Substitutions in a nanobody designed against the toxin RelE

The starting design is a nanobody (VHH) that rests its three CDR loops and part of its framework against a largely helical face of the bacterial addiction module toxin RelE. All structures and binding outcomes here are computational predictions, and none comes from an experiment.

Target sequence: MNLTLIITPEFARAVKSLLKKYRLILNDLKTLEQELSTGEAKAVELGRNCYKTRLPNSSIPVGKSGGFRIIYFYKKDDKIYLLDIYSKTEMGNIRDARLIEILKSNHLE

Starting nanobody sequence: DVQLVESGGGLVQPGGSLRLSCAASESIEGMPILAWYRQGPGEQRELVAVIFSNGSTYYADSVKGRFTISRDNAKNMVYLLMSNLRPEDTAVYYCNRAGWSPWGQGTQVTVSS

This is the structural model for those sequences.
Amino acid sequence: MNLTLIITPEFARAVKSLLKKYRLILNDLKTLEQELSTGEAKAVELGRNCYKTRLPNSSIPVGKSGGFRIIYFYKKDDKIYLLDIYSKTEMGNIRDARLIEILKSNHLE
Amino acid sequence: DVQLVESGGGLVQPGGSLRLSCAASESIEGMPILAWYRQGPGEQRELVAVIFSNGSTYYADSVKGRFTISRDNAKNMVYLLMSNLRPEDTAVYYCNRAGWSPWGQGTQVTVSS
Repeated sequence: MNLTLIITPEFARAVKSLLKKYRLILNDLKTLEQELSTGEAKAVELGRNCYKTRLPNSSIPVGKSGGFRIIYFYKKDDKIYLLDIYSKTEMGNIRDARLIEILKSNHLE
Repeated sequence: DVQLVESGGGLVQPGGSLRLSCAASESIEGMPILAWYRQGPGEQRELVAVIFSNGSTYYADSVKGRFTISRDNAKNMVYLLMSNLRPEDTAVYYCNRAGWSPWGQGTQVTVSS
């Protein structure tokens, strides 16, 4: 099954901000694509067809307690919209208001 | 898979300039993150510059102020303009969709007197 990953402006902006601290983030994102495409990604449902999954942060030698969180929206027809990315050390969970704002901006509801 | 083919490398003296080109096999309008990497002798591949679909850019500290990344969506091209080149810039340069596309052969840049 062919999976289409769609990067939202919000996700790209978050990547740009994180890139200042985490130079290997773009390599880490390649792992995400593989895991989502194979169905191997372990995700927590957030409602509204949104999910949160973990991504190791290769820029930090902190082990499994550090890492990125990826928020995505699953649309039928094998489309996944990447909505947000953040470092666990900066934020524990995405707020509902922010999630709803991103969905509205991308016409995903 | 999208193919990204690098060109424009060569031998240049310190202080010189080169423009690298990256030709994409598909439209780059749907590629919100495009980047140049480089790999020096015996080194790991490192990020050099990133260009986002909204036109904003990011540069590694080692090249900031000397290199300029740009994109031409109409031609499906990404460019890296390198100025004031130093021997430390010697590397094979690669263009990629943020590490998500297969790596191309790259283009060799050699800065030497």

Residues are numbered sequentially along each chain, not by an antibody scheme. In CDR1, P32 lies against the target's strand residue I7, and I33 against its helical L26. In CDR2, F52 meets target A12 and Y58 meets target L19, while framework L47 covers target L19 and L26. In CDR3, A98 also touches L26, the G99 backbone hydrogen-bonds to target K30, and W100 lies across target L29, K30 and E33. Every substitution is in the nanobody and is made on the current lead, initially this design.

The S56R/A98P variant's predicted affinity for the target falls sharply. S56 in CDR2 has no consistent contact and A98 sits against target L26, but the variant cannot be placed reliably. Proline may distort CDR3, though its effect cannot be separated from that of the arginine.

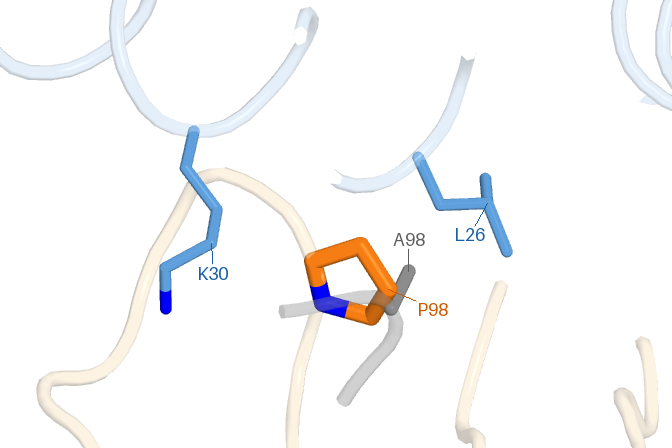
A98P near target L26 and K30, with the old side chain in gray, the new one in orange and target residues in blue. Throughout, dashed lines are the polar contacts of just the one model drawn; the text counts only contacts that most of the models share.

For Y58S, we would expect binding to be much weaker than the current lead's. The tyrosine ring covers target L19, and with serine no dependable binding mode emerges. Serine is probably too small and polar to shield that leucine.

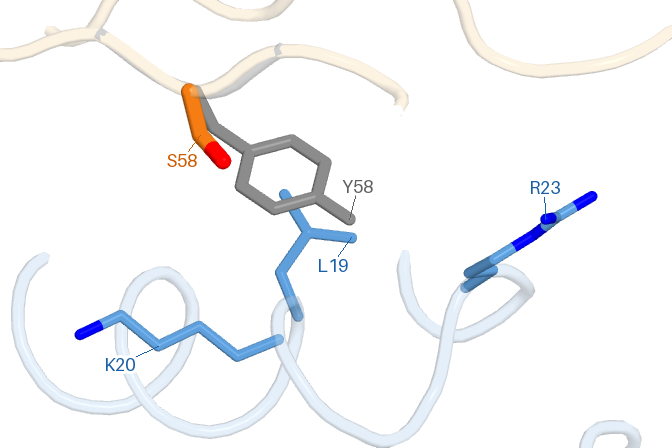
Y58S overlaid on the earlier pose, near target L19, K20 and R23.

Introducing I33P is predicted to lower binding greatly. I33 contacts target L26, whereas the proline variant has no well-defined position on the target. Proline removes a backbone NH and restricts the chain, which may disturb the end of CDR1.

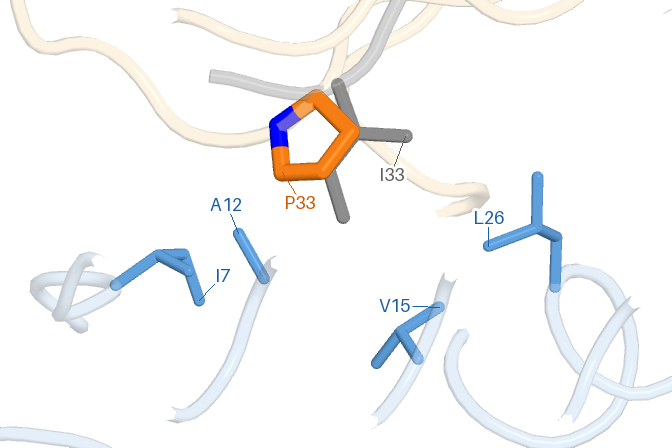
I33P near target I7, A12, V15 and L26.

With W100N in place, the modelled binder far outperforms the current lead and replaces it. The tryptophan spans target L29, K30 and E33, while asparagine only grazes K30, and the G99 hydrogen bond to K30 disappears. These losses do not explain the gain, although removing a bulky ring may let the other loops seat better.

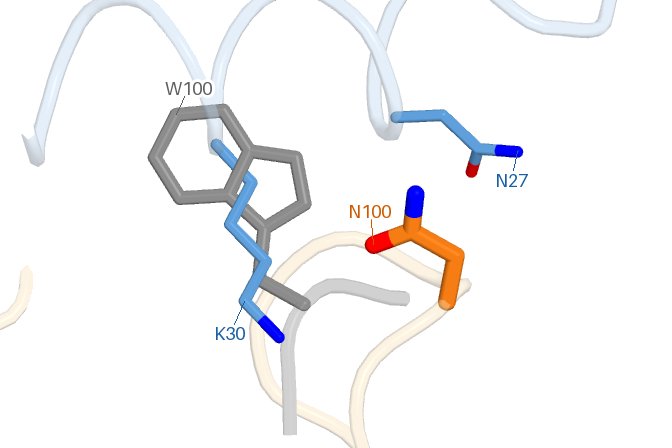
W100N near target N27 and K30, with the old binder overlaid on the new pose.

N54E/T57W makes predicted binding much weaker. In the lead's CDR2, N54 rests on target I7 and T57 brushes target K16, but the variant's placement is uncertain. A charge beside the hydrophobic I7 or the added bulk of tryptophan could be responsible.

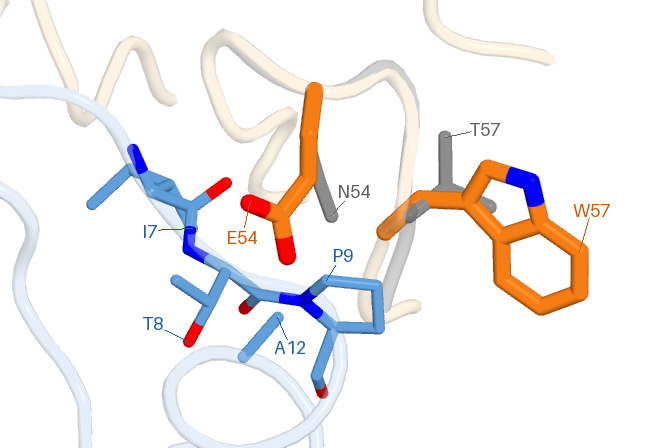
N54E and T57W overlaid on the earlier pose, near target I7, T8, P9 and A12.

The R97A/N100L variant's computed affinity drops steeply. In the lead, R97 of CDR3 forms a salt bridge with target E33 and N100 lightly touches target K30. The variant yields no reliable complex. Alanine cannot keep the charge pair, a plausible cost, but the leucine may also contribute.

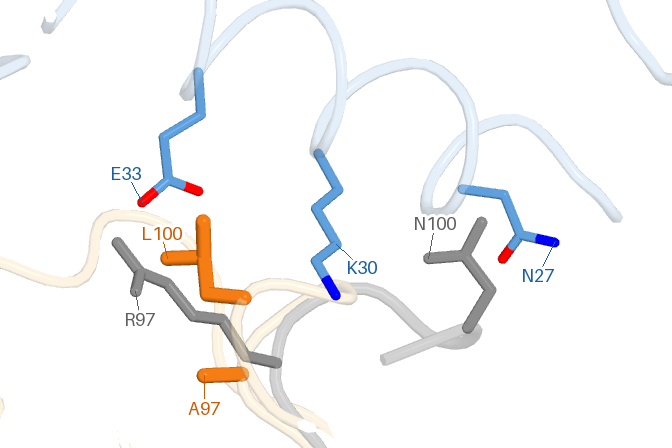
R97A and N100L overlaid on the earlier pose, near target N27, K30 and E33.

For S53L/P102Q, we would expect much weaker binding than the lead's. Position 53 in CDR2 loses its faint contact with target I7, and position 102 in CDR3 has no lasting contact in either form. The binder shifts: I33 gains target A12 and V15, and V50 gains L19, but P32 leaves E33 and F52 leaves I7 and A12. The new contacts apparently do not make up for the old.

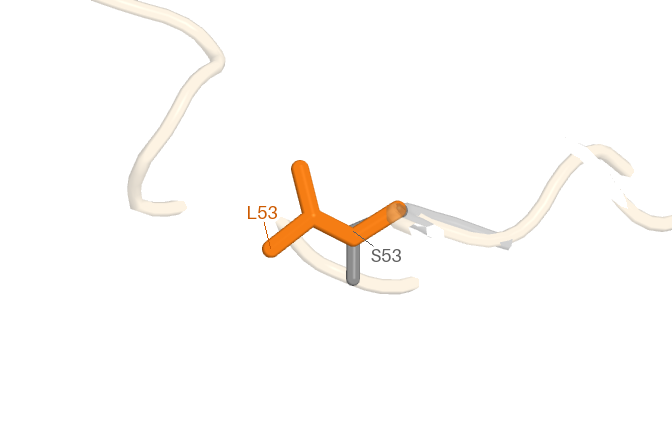
S53L, with the old binder overlaid on the new pose and no target residue close enough to draw.

Introducing M31Y/S101D is predicted to leave binding about the same, so the lead stands. Neither residue at position 31 in CDR1 consistently engages the target. In CDR3, aspartate turns the slight contact of S101 with target K30 into a salt bridge. That brings no net gain, perhaps because exposed charges are already well solvated.

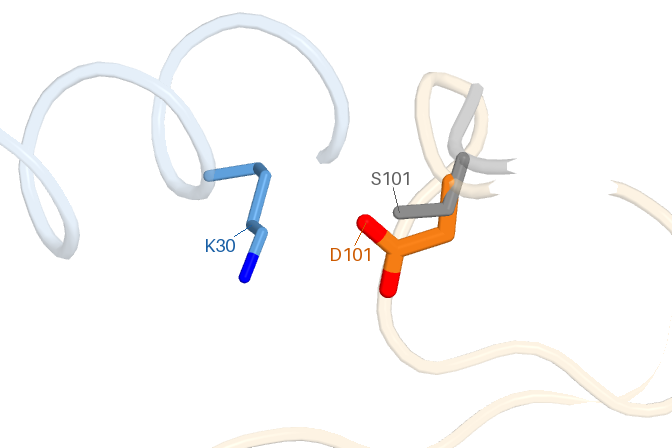
S101D beside target K30.

With P32I/F52L in place, the modelled binder outperforms the current lead and is carried forward. I32 keeps the proline's contacts with target I7 and E33, reaches L5, and forms a backbone hydrogen bond to E33, plausibly through the NH that proline lacks. L52 retains target I7 and A12 but gives up V15 and K16. Elsewhere, Y58 loses K16, A98 gains L26, and the G99 and N100 backbones hydrogen-bond to target N27. Either substitution, or both, may drive the improvement.

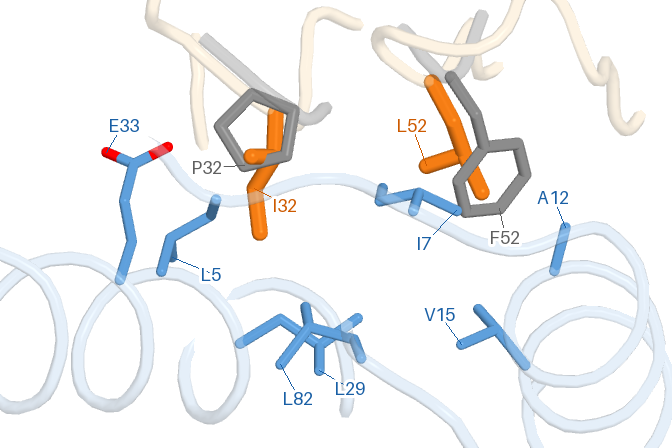
P32I and F52L among target L5, I7, A12, V15, L29, E33 and L82.

L52F/N100F makes predicted binding weaker. F52 keeps target A12 and adds V15 and K16 but loses I7, while F100 trades the asparagine's contact and hydrogen bond with N27 for contact with K30. Y58 regains K16, but V50 loses L26 and G99 loses its bond to N27. The larger rings seem to pull the binder off I7 and N27.

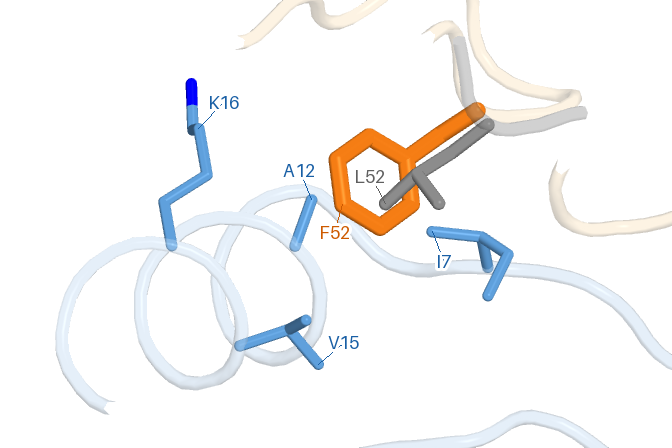
L52F near target I7, A12, V15 and K16.

The V50L/S101W variant's predicted affinity decreases greatly. Position 50 in CDR2 touches target L26 as either residue, while tryptophan replaces the S101 hydrogen bond to target K30 with simple packing. The lost bond or crowding may matter, but these modest contact changes do not account for so large a drop.

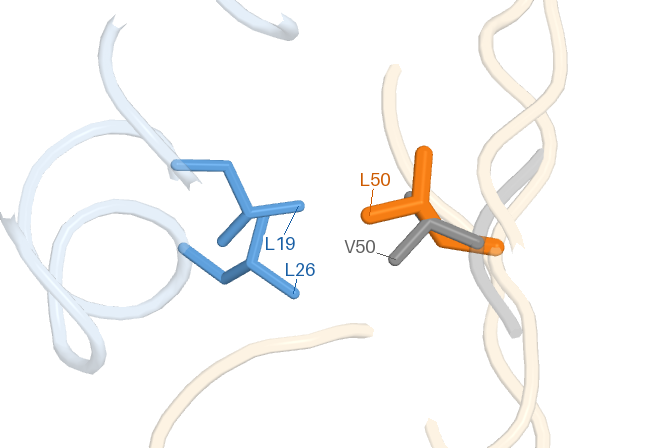
V50L near target L19 and L26.

For M31Y/A98K, we would expect binding far below the lead's. M31 only skims target E33, whereas A98 nestles against target L26, N27 and K30. The variant has no convincing bound arrangement. Since M31Y appeared earlier in a neutral pair, the likelier cause is a long, positive lysine in a close-fitting site beside K30.

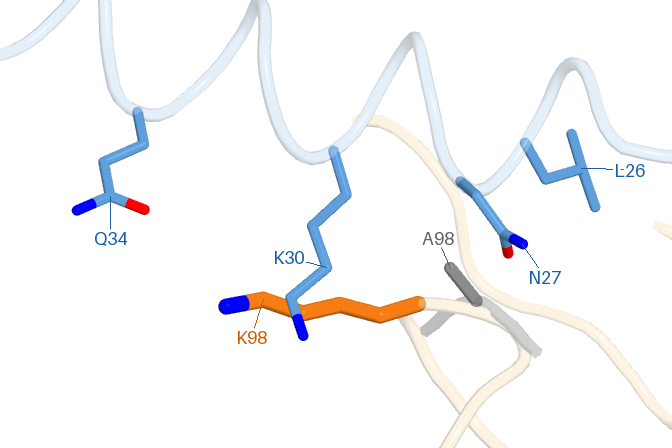
A98K overlaid on the earlier pose, near target L26, N27, K30 and Q34.

Introducing N54A/G99N is predicted to reduce binding sharply. A54 still touches target I7, N99 keeps the backbone hydrogen bond to target N27, and only the framework contact between L47 and target L19 is lost. The contacts leave the size of the effect unexplained, though asparagine and glycine may each help shape their loops.

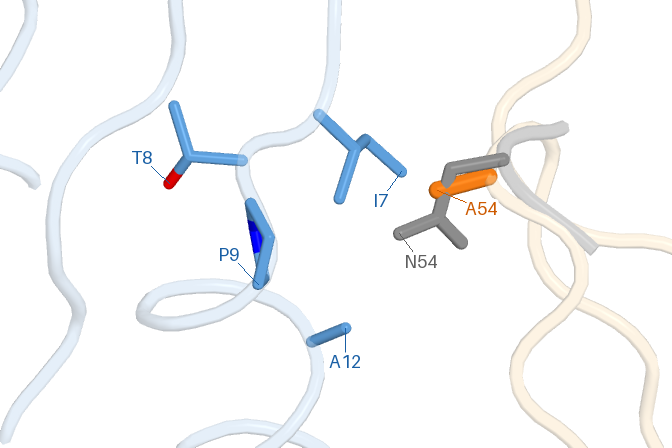
N54A near target I7, T8, P9 and A12.

With N54S/N100K in place, the modelled binder falls far short of the lead. The original asparagines engage target I7 and N27, respectively, and without them no trustworthy pose is found. Lysine could be repelled by the nearby target K30, but the serine is not tested separately.

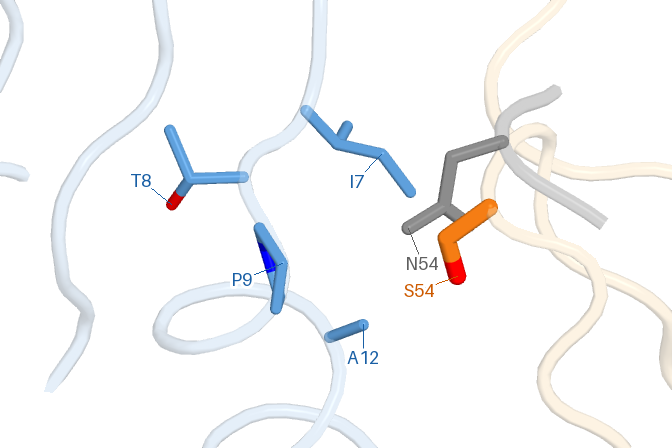
N54S near target I7, T8, P9 and A12.

I32L/I33A makes predicted binding stronger, and this variant becomes the current lead. The nanobody's L32 preserves the contacts with target L5, I7 and E33, including the backbone hydrogen bond, and also reaches target L82. A33 only brushes target L26 and L29, which isoleucine contacted fully, and framework L47 loses L19 and L26. Leucine may fit the hydrophobic strand surface better, with alanine making room. The result also suggests that I33P suffered from the proline itself more than from losing isoleucine.

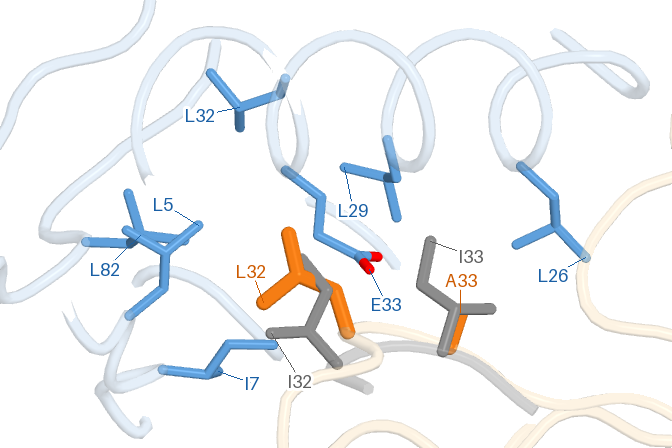
I32L and I33A among the target's L5, I7, L26, L29, L32, E33 and L82.

The Y58K/R97N variant's computed affinity falls steeply. In the lead, Y58 lies against target K16 and L19, and R97 pairs with target E33. The variant cannot be positioned with confidence. It both puts a positive charge beside K16 and removes the salt bridge, and either could be costly.

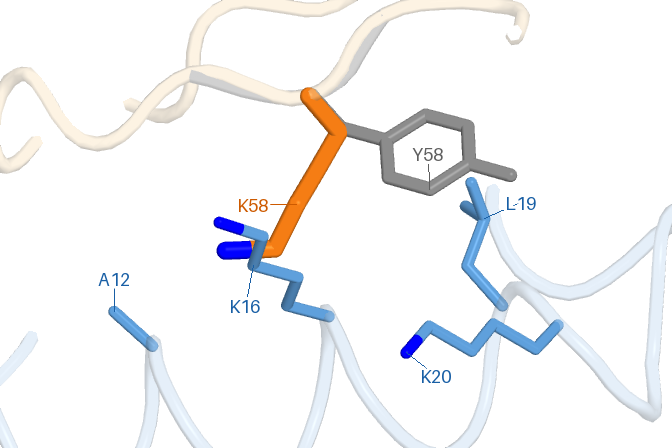
Y58K overlaid on the earlier pose, near target A12, K16, L19 and K20.

For L52F/S101D, we would expect weaker binding than the lead's. Phenylalanine keeps target I7 and V15 but exchanges A12 for K16, and aspartate converts the hydrogen bond with target K30 into a salt bridge. S101D was earlier part of a neutral pair, and both variants that restore F52 decline, suggesting that leucine suits this patch better.

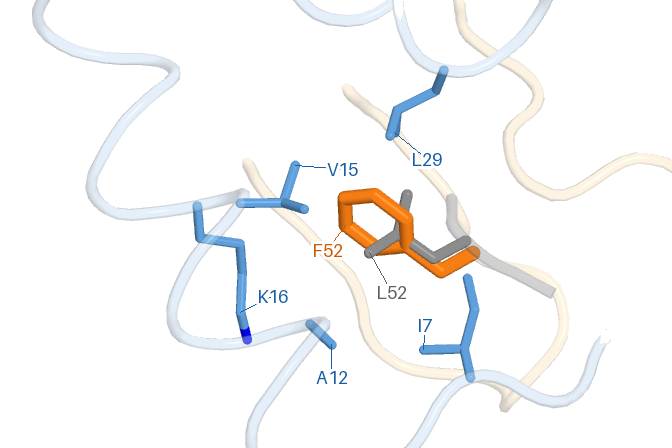
L52F near target I7, A12, V15, K16 and L29.

Introducing Y58R/N100S is predicted to lower binding greatly. R58 still lies against target K16 and L19, and S100 hydrogen-bonds to N27, though without the asparagine's packing. R97 gains K30 and A98 gains a backbone bond with N27, but L52 loses I7, A98 loses L26 and G99 loses its bond to N27. Reduced hydrophobic contact and a positive charge near K16 are both plausible causes.

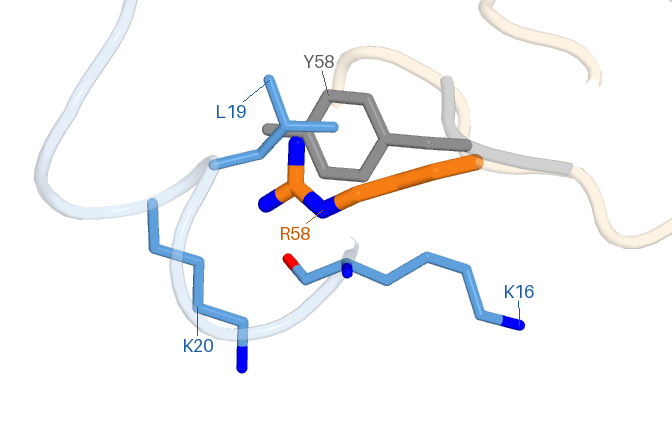
Y58R near target K16, L19 and K20.

With N54T/T57I in place, the modelled binder performs far below the lead. T54 still meets target I7, and position 57 goes from a glancing contact with target K16 to a backbone hydrogen bond, but L52 loses I7. The altered side chains may reshape CDR2 at a cost the new bond does not repay.

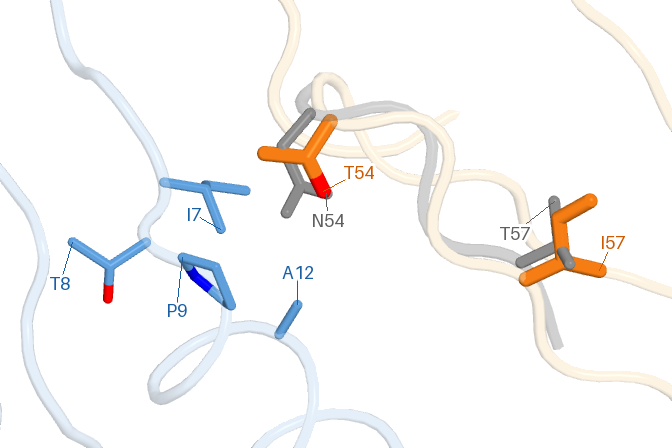
N54T and T57I near target I7, T8, P9 and A12.

The best design overall is the I32L/I33A variant, which differs from the start by P32L, I33A, F52L and W100N. Its interface is modelled with confidence, and its predicted binding is far stronger than the starting design's.

Final nanobody sequence: DVQLVESGGGLVQPGGSLRLSCAASESIEGMLALAWYRQGPGEQRELVAVILSNGSTYYADSVKGRFTISRDNAKNMVYLLMSNLRPEDTAVYYCNRAGNSPWGQGTQVTVSS

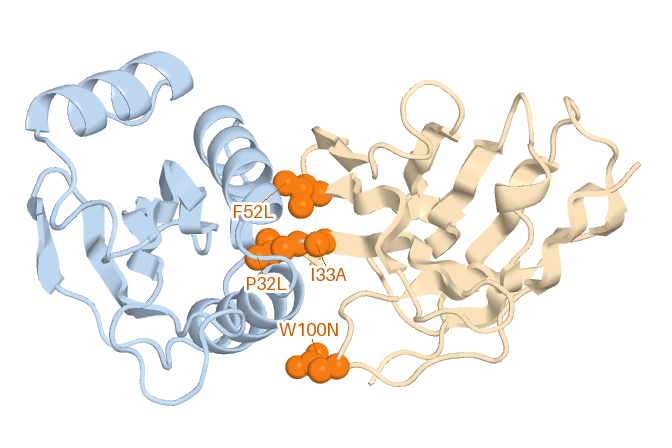
The final complex, with the target in pale blue, the binder in pale orange and the side chains that differ from the start as orange spheres.

Against this face of RelE, the predictions favor aliphatic side chains on the hydrophobic patches: leucine at binder position 32 for target L5, I7 and L82, leucine at 52 for I7, A12 and V15, and valine at 50 for L26. Alanine suffices at 33 alongside the binder's L32. The predictions also favor keeping N54 against target I7 and the Y58 ring over K16 and L19. In CDR3, they favor R97 paired with target E33, followed by compact residues: A98 against L26, N27 and K30, G99 and N100 bonding to N27 through their backbones, and a small polar residue at 101 for K30.

The clearest things to avoid, each supported by a single substitution, are proline at 33, serine at 58 and tryptophan at 100. Paired substitutions argue more tentatively against phenylalanine at 52, proline or lysine at 98, positive charge at 58 or 100, and replacing N54 or R97. An added salt bridge or hydrogen bond does not reliably improve predicted binding.